The target was a serine hydrolase family protein.

Target sequence: MKKVFIIHGWEGYPEGSWRPWLKNELEKREFKASVPAMPDTANPIMEKWVQYLAEIVGNPDKNCYFVGHSLGCITILRYLESLSKVQRIGGAVLVAGFGQDLDYEGYEGELSSFFQTSINWKKIKKHCNKFVAIHSDDDPYVPIKHNTFFKEKLGAESIIMHNMKHFSGDNGILELPIALESLLKIAN

Starting minibinder sequence: MTFEEIAEEIRRRAGLSPDYEFRAPEIPDKDRVPAIAVLPPDAPARQFVFNTATGELRELPPSRGI

Predicted starting complex, target first:
Amino acid sequence: MKKVFIIHGWEGYPEGSWRPWLKNELEKREFKASVPAMPDTANPIMEKWVQYLAEIVGNPDKNCYFVGHSLGCITILRYLESLSKVQRIGGAVLVAGFGQDLDYEGYEGELSSFFQTSINWKKIKKHCNKFVAIHSDDDPYVPIKHNTFFKEKLGAESIIMHNMKHFSGDNGILELPIALESLLKIAN
Amino acid sequence: MTFEEIAEEIRRRAGLSPDYEFRAPEIPDKDRVPAIAVLPPDAPARQFVFNTATGELRELPPSRGI
């Protein structure tokens, strides 16, 4: 049975935005889908988020897939970086993700624990070779350069959308068909 | 309960003006119905979960979701 782990971002929660919808759509298609509540979402710490994700996933294999939103994307990547050399996963869809610390107006480095050590991109790619990166060109927090960055570092398929802002519940987003389509393509 | 009835109950309890439009995805959980109230064009959306079995309404915190 194929499994999908859907990982929310900073100040996010499992019930928000398109995540319940995606879980439902995947379950209709005989996936086992999970939307874990990440620890202390207001004060995210990389080691705690990665450790918790590892506990939820257990022993991963090529039937395990991931969908991240924002900080959830780098959480997935740091999780992959932490795997033993024999472990592999099936693929990941990265929605509004960032591979470098942010710098938008008002950002005070709250997410910096995820970027204090260099990211071992080669190691990540040993564990997974199927990535899709989805961004909107009007995201007020995550500049579009992060899409190109994931294409360069991960070989990610690049998808650029318009008028989706940050793909969040505050943006009124309840469903995200492109994320479902991307996951189905990866897992097919 | 229909989604229209749920939306009107949310509007009443949360004090939302008639101008708010409600959206919900199809969700298989029979008792927990998510709803997003949107006030076009500029207001941030407000997110709720209504429990049809208990009548509880919970408003989810605003979240940029970064």

All structures and binding changes described here were predicted by computation, not measured.

## Step 1: P62V

The loop substitution P62V ranked worse than the starting design. Binder Pro62 had only grazed target Asp170, yet the variant could not be placed reliably on the target. So light a contact hardly explained the loss; a β-branched side chain may have suited the loop's shape poorly.

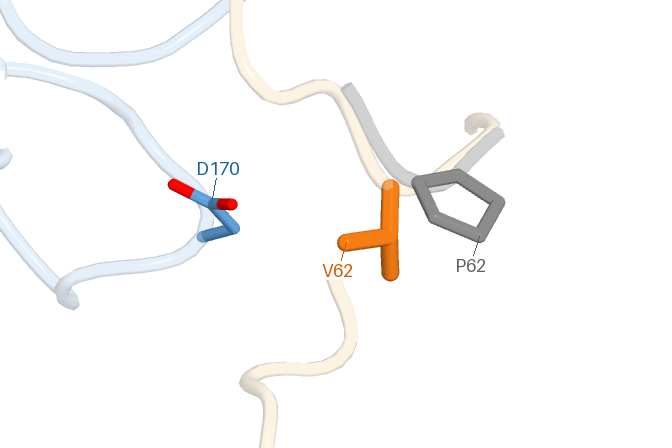
P62V beside target Asp170, with the old side chain in gray, the new one in orange and the target in blue. Here and below, any dashes link polar atoms that lie close in one sampled model; the text follows the consensus of the predictions, so the two can differ.

## Step 2: P44H and P61Y

Together, P44H and P61Y were predicted to be harmful. Binder Pro44 had brushed target Asp170, while Pro61 had rested against target Tyr13 and hydrogen-bonded to it through the backbone. The variant's binding mode was uncertain. Disturbing the fit at Tyr13 was a plausible cause, but neither substitution was tested alone.

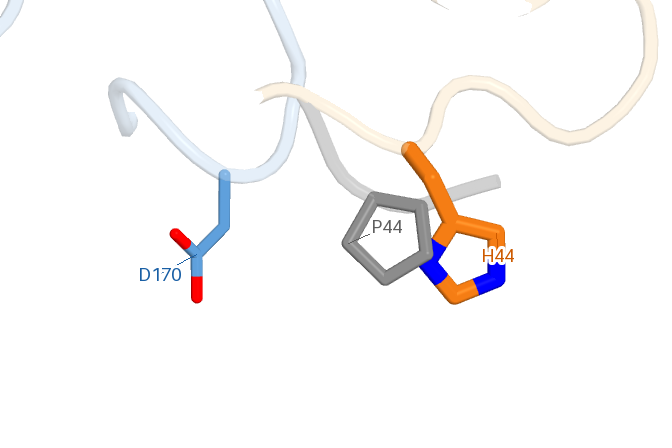
P44H near target Asp170, with the variant laid onto the parent's pose.

## Step 3: R23I and P62I

Combining R23I with P62I gave a predicted loss. Binder Arg23, on the first strand, had lain against target Leu174, and Pro62 had skimmed target Asp170. No dependable pose emerged to show whether isoleucine could do the same. A β-branched residue at position 62 was again suspect, although R23I may have contributed.

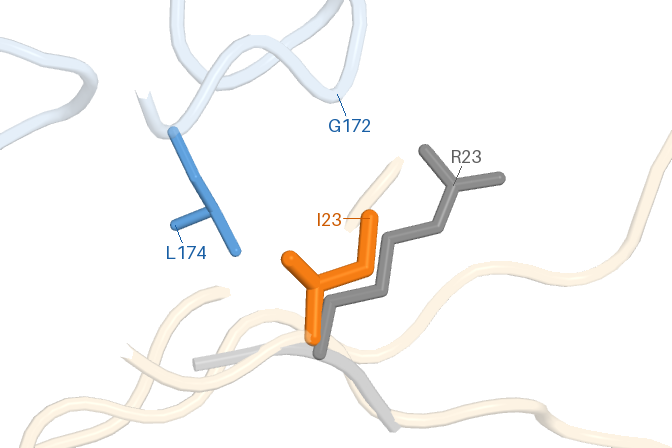
R23I near target Gly172 and Leu174, with the variant laid onto the parent's pose.

## Step 4: R23M and A24W

The pair R23M and A24W was predicted to weaken binding. Both original binder residues had met target Leu174, Ala24 only marginally. Methionine removed a charge and tryptophan added considerable bulk, but the variant's placement was too uncertain to blame either.

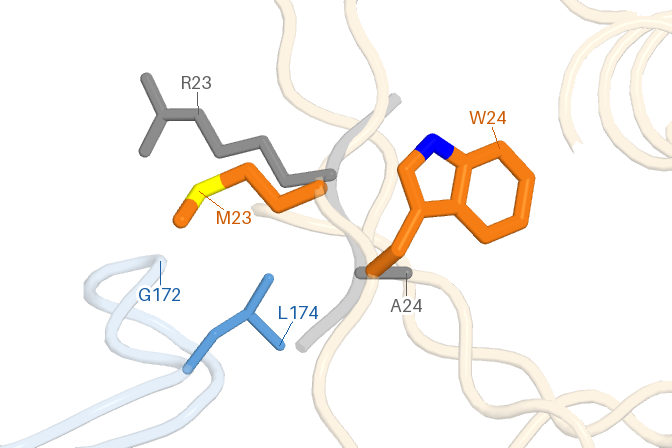
R23M and A24W near target Gly172 and Leu174, overlaid on the parent's pose.

## Step 5: R58N

R58N was predicted to be tolerated, with no advantage over the starting design. On the binder's fourth strand, Arg58 had formed a salt bridge with target Glu15, whereas the shorter, neutral asparagine made no lasting contact. The ion pair apparently contributed little, as is common when water competes for the charges.

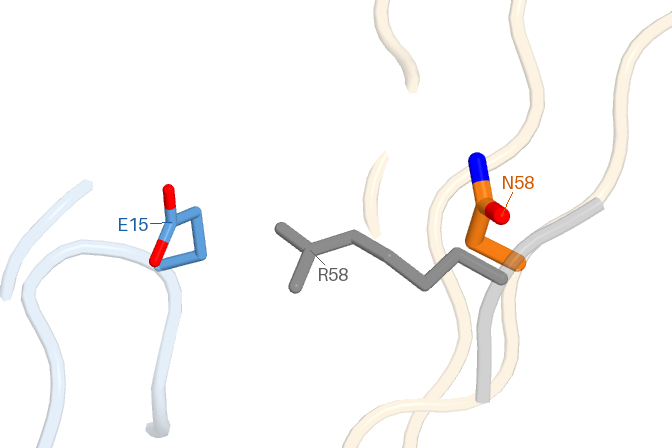
R58N beside target Glu15.

## Step 6: D19E and E26S

With D19E and E26S, the design ranked about the same, and neither was kept. Binder position 19 had no stable partner in either form. Binder Glu26 had made a salt bridge to target Lys28 and a backbone hydrogen bond to Asn24; serine instead hydrogen-bonded to target Glu175, while binder Ile27 left target Pro20. The loop seemed to exchange contacts of similar worth.

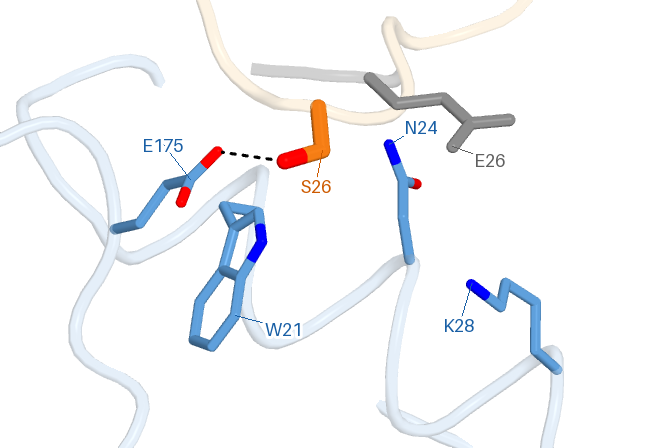
E26S among target Trp21, Asn24, Lys28 and Glu175.

## Step 7: A35H

A35H was predicted to be advantageous, and the variant became the parent. It placed an imidazole ring, capable of both packing and hydrogen bonding, on the binder's second strand. Neither alanine nor histidine engaged the target consistently at this stage, however, so the contacts did not explain the gain.

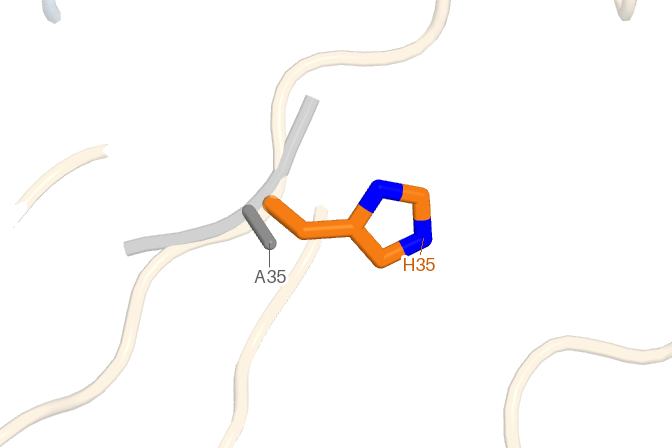
A35H, with no target residue close enough to be drawn.

## Step 8: Q47E and P62R

Q47E with P62R brought a predicted gain, and both were carried forward. On the binder's third strand, Glu47 preserved glutamine's hydrogen bond to the backbone of target Ser17, while its packing shifted from target Gly169 to Leu174. Binder Arg62, like the proline, only grazed target Asp170, though their opposite charges may have helped.

Elsewhere, binder Ala45 settled against target Asp170 and binder Leu60 against target Tyr13, while binder Ser63 lost a backbone hydrogen bond to Asp170. The benefit could not be assigned to either substitution alone.

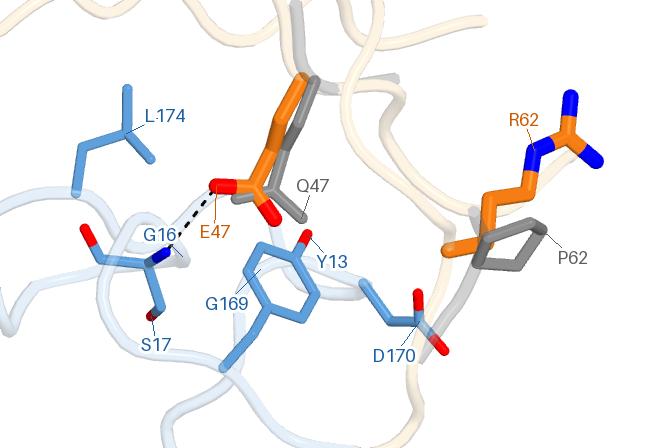
Q47E and P62R with target Tyr13, Gly16, Ser17, Gly169, Asp170 and Leu174.

## Step 9: R64F

R64F ranked worse than the new parent. Arg64, in the binder's C-terminal tail, had leaned on target Tyr141. Phenylalanine made only glancing contact with target Trp10, Glu11, Tyr141 and His166, and new packing between binder Val49 and target Glu15 did not compensate. The rigid ring probably could not follow this surface as the long, flexible arginine had.

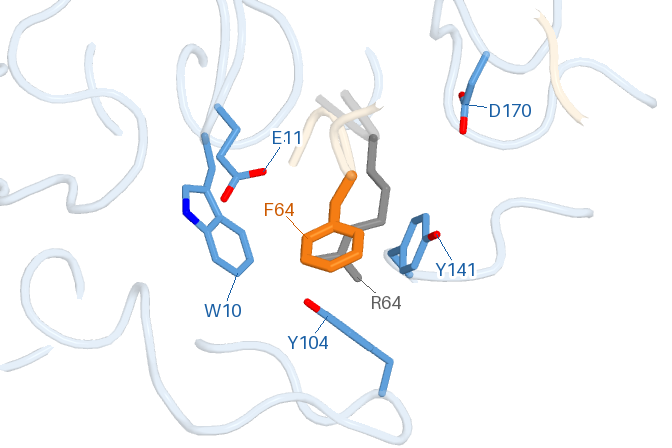
R64F among target Trp10, Glu11, Tyr104, Tyr141 and Asp170.

## Step 10: A24G and P34L

The substitutions A24G and P34L were predicted to be helpful and entered the parent. Binder position 24 still only skimmed target Leu174 and Glu175, position 34 on the second strand had no persistent partner before or after, and binder Pro25 lost its contact with target Trp21. These contacts offered no explanation. Both substitutions allowed more backbone freedom, which might have eased the fit.

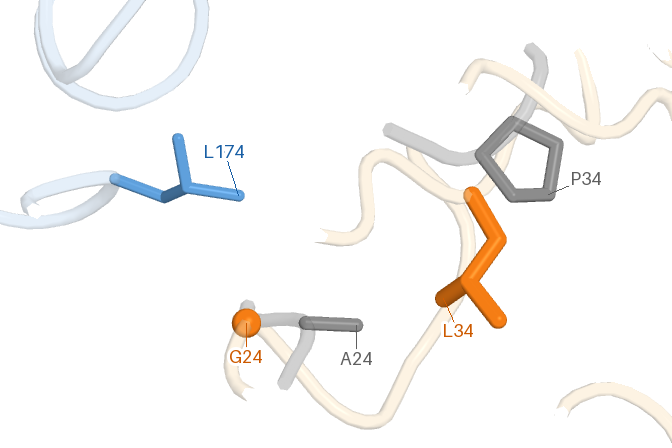
A24G and P34L, shown with target Leu174.

## Step 11: I66T

At the binder's C terminus, I66T was predicted to be damaging. Ile66 had nestled against target Trp10, Tyr104 and Tyr141. Threonine retained the backbone hydrogen bonds to target Trp10, Ser70 and Leu71, and still lay against Trp10, but lost both tyrosines. Among other shifts, binder Ser63 lost its hydrogen bond to target Glu11. The aromatic pocket appeared to prefer the larger, nonpolar side chain.

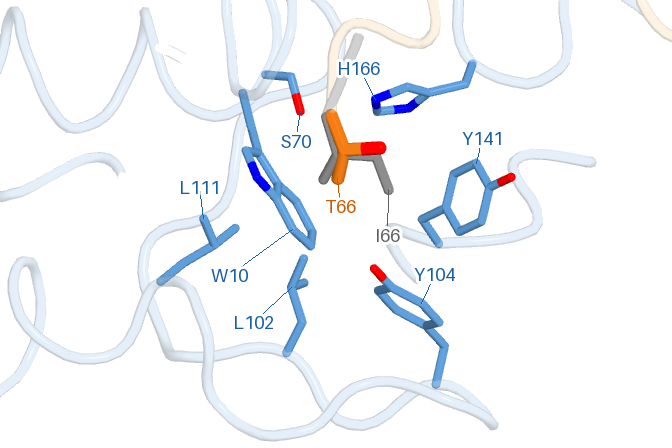
I66T among target Trp10, Ser70, Leu102, Tyr104, Leu111, Tyr141 and His166.

## Step 12: P25Q and A45S

P25Q and A45S together ranked far worse. Binder Pro25 had rested on target Glu175, and binder Ala45 had sat against target Asp170, their backbones joined by a hydrogen bond. The variant had no reliable placement. Either losing the proline ring or adding a hydroxyl at a close backbone contact could have been responsible.

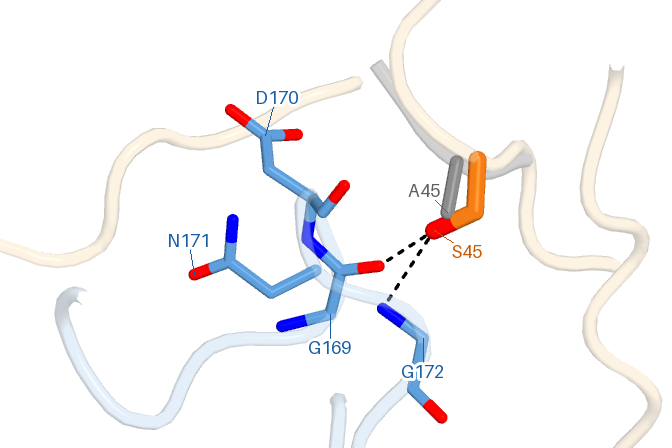
A45S beside target Gly169, Asp170, Asn171 and Gly172.

## Step 13: R32G and I36A

R32G combined with I36A was predicted to strengthen binding, giving a new parent. Binder loop position 32 had no regular target contact in either form, and position 36 on the second strand remained at the fringe of target Leu174.

The changes appeared elsewhere: binder Arg23 gained a hydrogen bond to the backbone of target Asn171, and binder Ser63 regained its backbone bond to target Asp170, while binder Pro25 and Ala45 lost packing. Smaller side chains may have let the binder settle differently, although their separate effects were unknown.

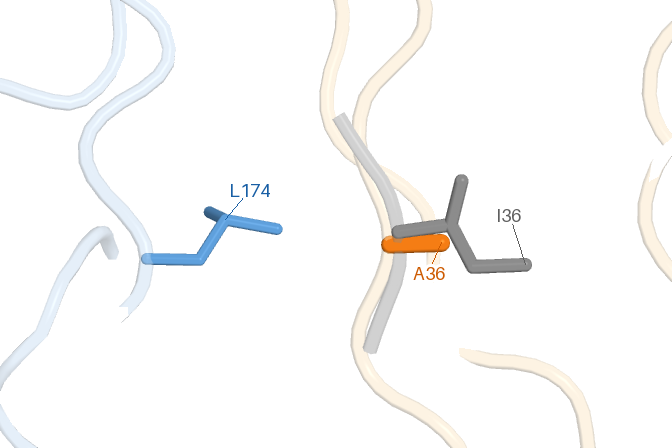
I36A beside target Leu174.

## Step 14: P40K

P40K was predicted to be harmless but was not retained. Neither residue at this binder loop position held a target contact. Binder Arg23 lost its hydrogen bonds to target Asn171 and Gly172, and binder Ser63 a bond to Asp170, while binder Pro25 returned to target Glu175. The even outcome suggested that those hydrogen bonds were replaceable.

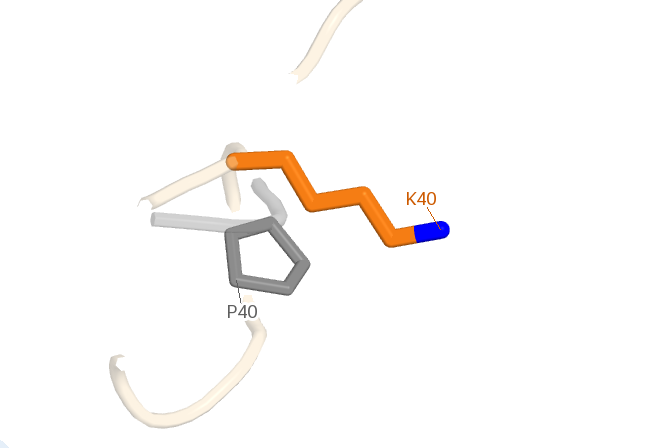
P40K, with no target residue near enough to be drawn.

## Step 15: H35R and A36I

Introducing H35R and the reversion A36I produced a predicted loss. In the parent, binder His35 by now lay against target Gly16, Ser17, Pro20 and Leu174. Arginine kept only Pro20 of these and hydrogen-bonded to the backbone of target Glu15. Binder Ile36 merely brushed Leu174, and binder Arg23 and Ser63 lost hydrogen bonds. The compact ring probably fitted this patch better, though the restored bulk at position 36 may also have mattered.

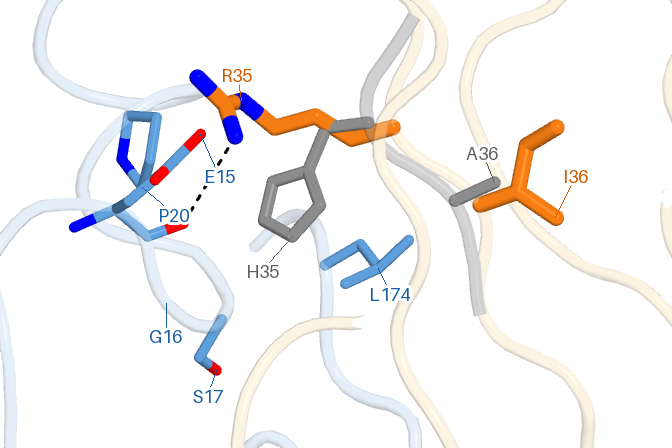
H35R and A36I with target Glu15, Gly16, Ser17, Pro20 and Leu174.

## Step 16: H35F and A37S

H35F with A37S was predicted to be severely damaging. Binder Phe35 met target Glu15 and Pro20, giving up histidine's contacts with Gly16, Ser17 and Leu174. Binder Ser37 stayed against Leu174 as alanine had, but brought a hydroxyl to that nonpolar side chain. Binder Glu47 also parted from Leu174, and binder Pro44 from target Asp170.

Poorer packing around Leu174 was a likely cause, with either substitution potentially at fault. As in the previous step, a regained salt bridge between binder Arg58 and target Glu15 did not rescue the variant.

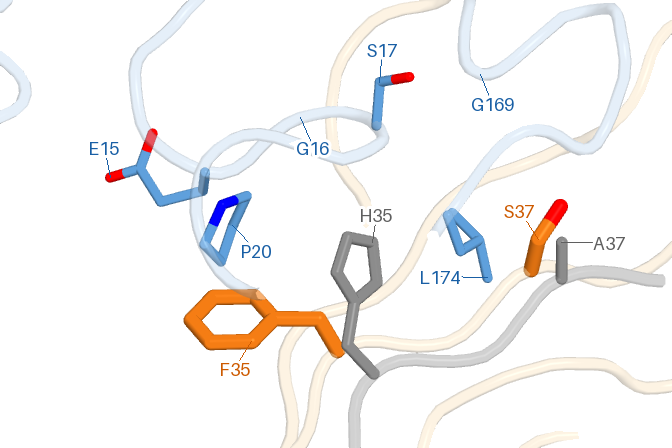
H35F and A37S with target Glu15, Gly16, Ser17, Pro20, Gly169 and Leu174.

## Step 17: P18D and L39M

P18D and L39M left the ranking essentially unchanged, and the parent stood. Binder position 18 did not engage the target, while Met39 on the second strand covered target Gly172 as leucine had, consistent with their similar size and nonpolar character. Binder Pro25 and Ala45 gained packing as Arg23 and Ser63 lost hydrogen bonds.

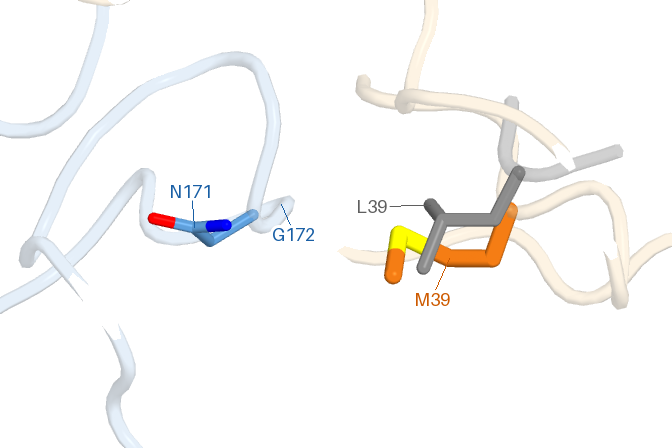
L39M beside target Asn171 and Gly172.

## Step 18: L39M and A43E

L39M paired with A43E was predicted to be tolerated, without displacing the parent. Binder Met39 again lay on target Gly172, and loop residue Glu43, like alanine, found no steady partner. Added contacts from binder Pro25 to target Trp21 and Glu175 brought no evident benefit.

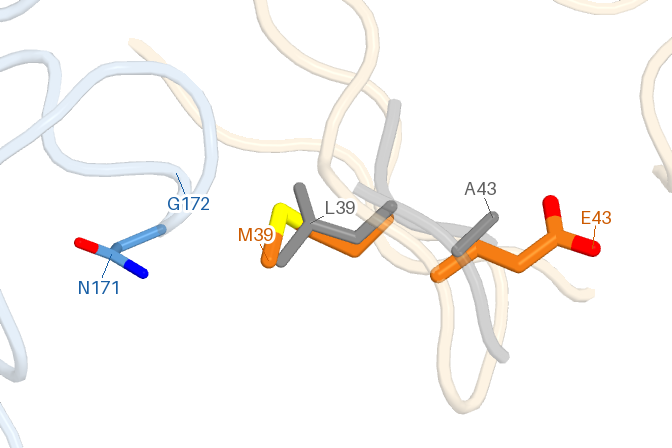
L39M and A43E, shown with target Asn171 and Gly172.

## What the predictions favored

The best design arose in step 13 and carried A24G, R32G, P34L, A35H, I36A, Q47E and P62R. It ranked far better than the start, and its interface was predicted with confidence.

Final sequence: MTFEEIAEEIRRRAGLSPDYEFRGPEIPDKDGVLHAAVLPPDAPAREFVFNTATGELRELPRSRGI

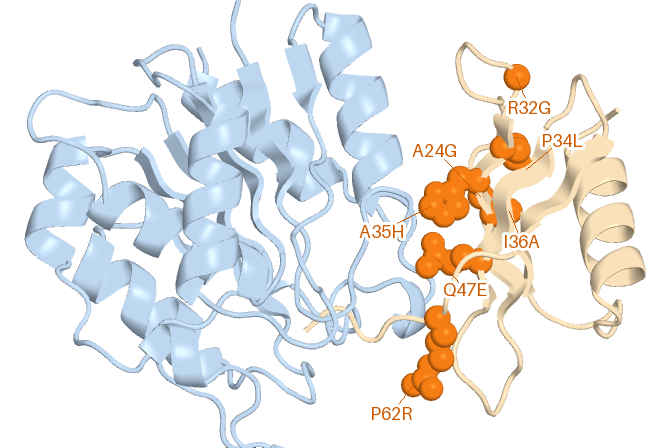
The final complex, with the target in pale blue, the binder in pale orange and side chains that differ from the start as orange spheres.

The predictions favored a binder whose tail made backbone hydrogen bonds to the target, from Gly65 to target His69 and His166, and from Ile66 to target Trp10, Ser70 and Leu71. Single substitutions supported a nonpolar isoleucine at 66 for the aromatic pocket and a flexible arginine at 64 against target Tyr141. Nearby, binder Leu60 and Pro61 covered target Tyr13, while target Asp170 received a salt bridge from binder Arg62, packing from Pro44 and backbone hydrogen bonds from Ala45 and Ser63.

On the binder's strands, the favored arrangement surrounded target Leu174 with histidine at 35, a small nonpolar alanine at 37 and glutamate at 47, which also hydrogen-bonded to target Ser17. Position 39 accepted leucine or methionine, and the salt bridge from position 58 was dispensable.

The predictions disfavored threonine at 66, phenylalanine at 64 and β-branched residues at 62. Paired substitutions gave less specific warnings against replacing binder Arg23, His35, Pro44 or Pro61, and the largest predicted losses came from pairs that put serine in place of the closely apposed Ala37 or Ala45.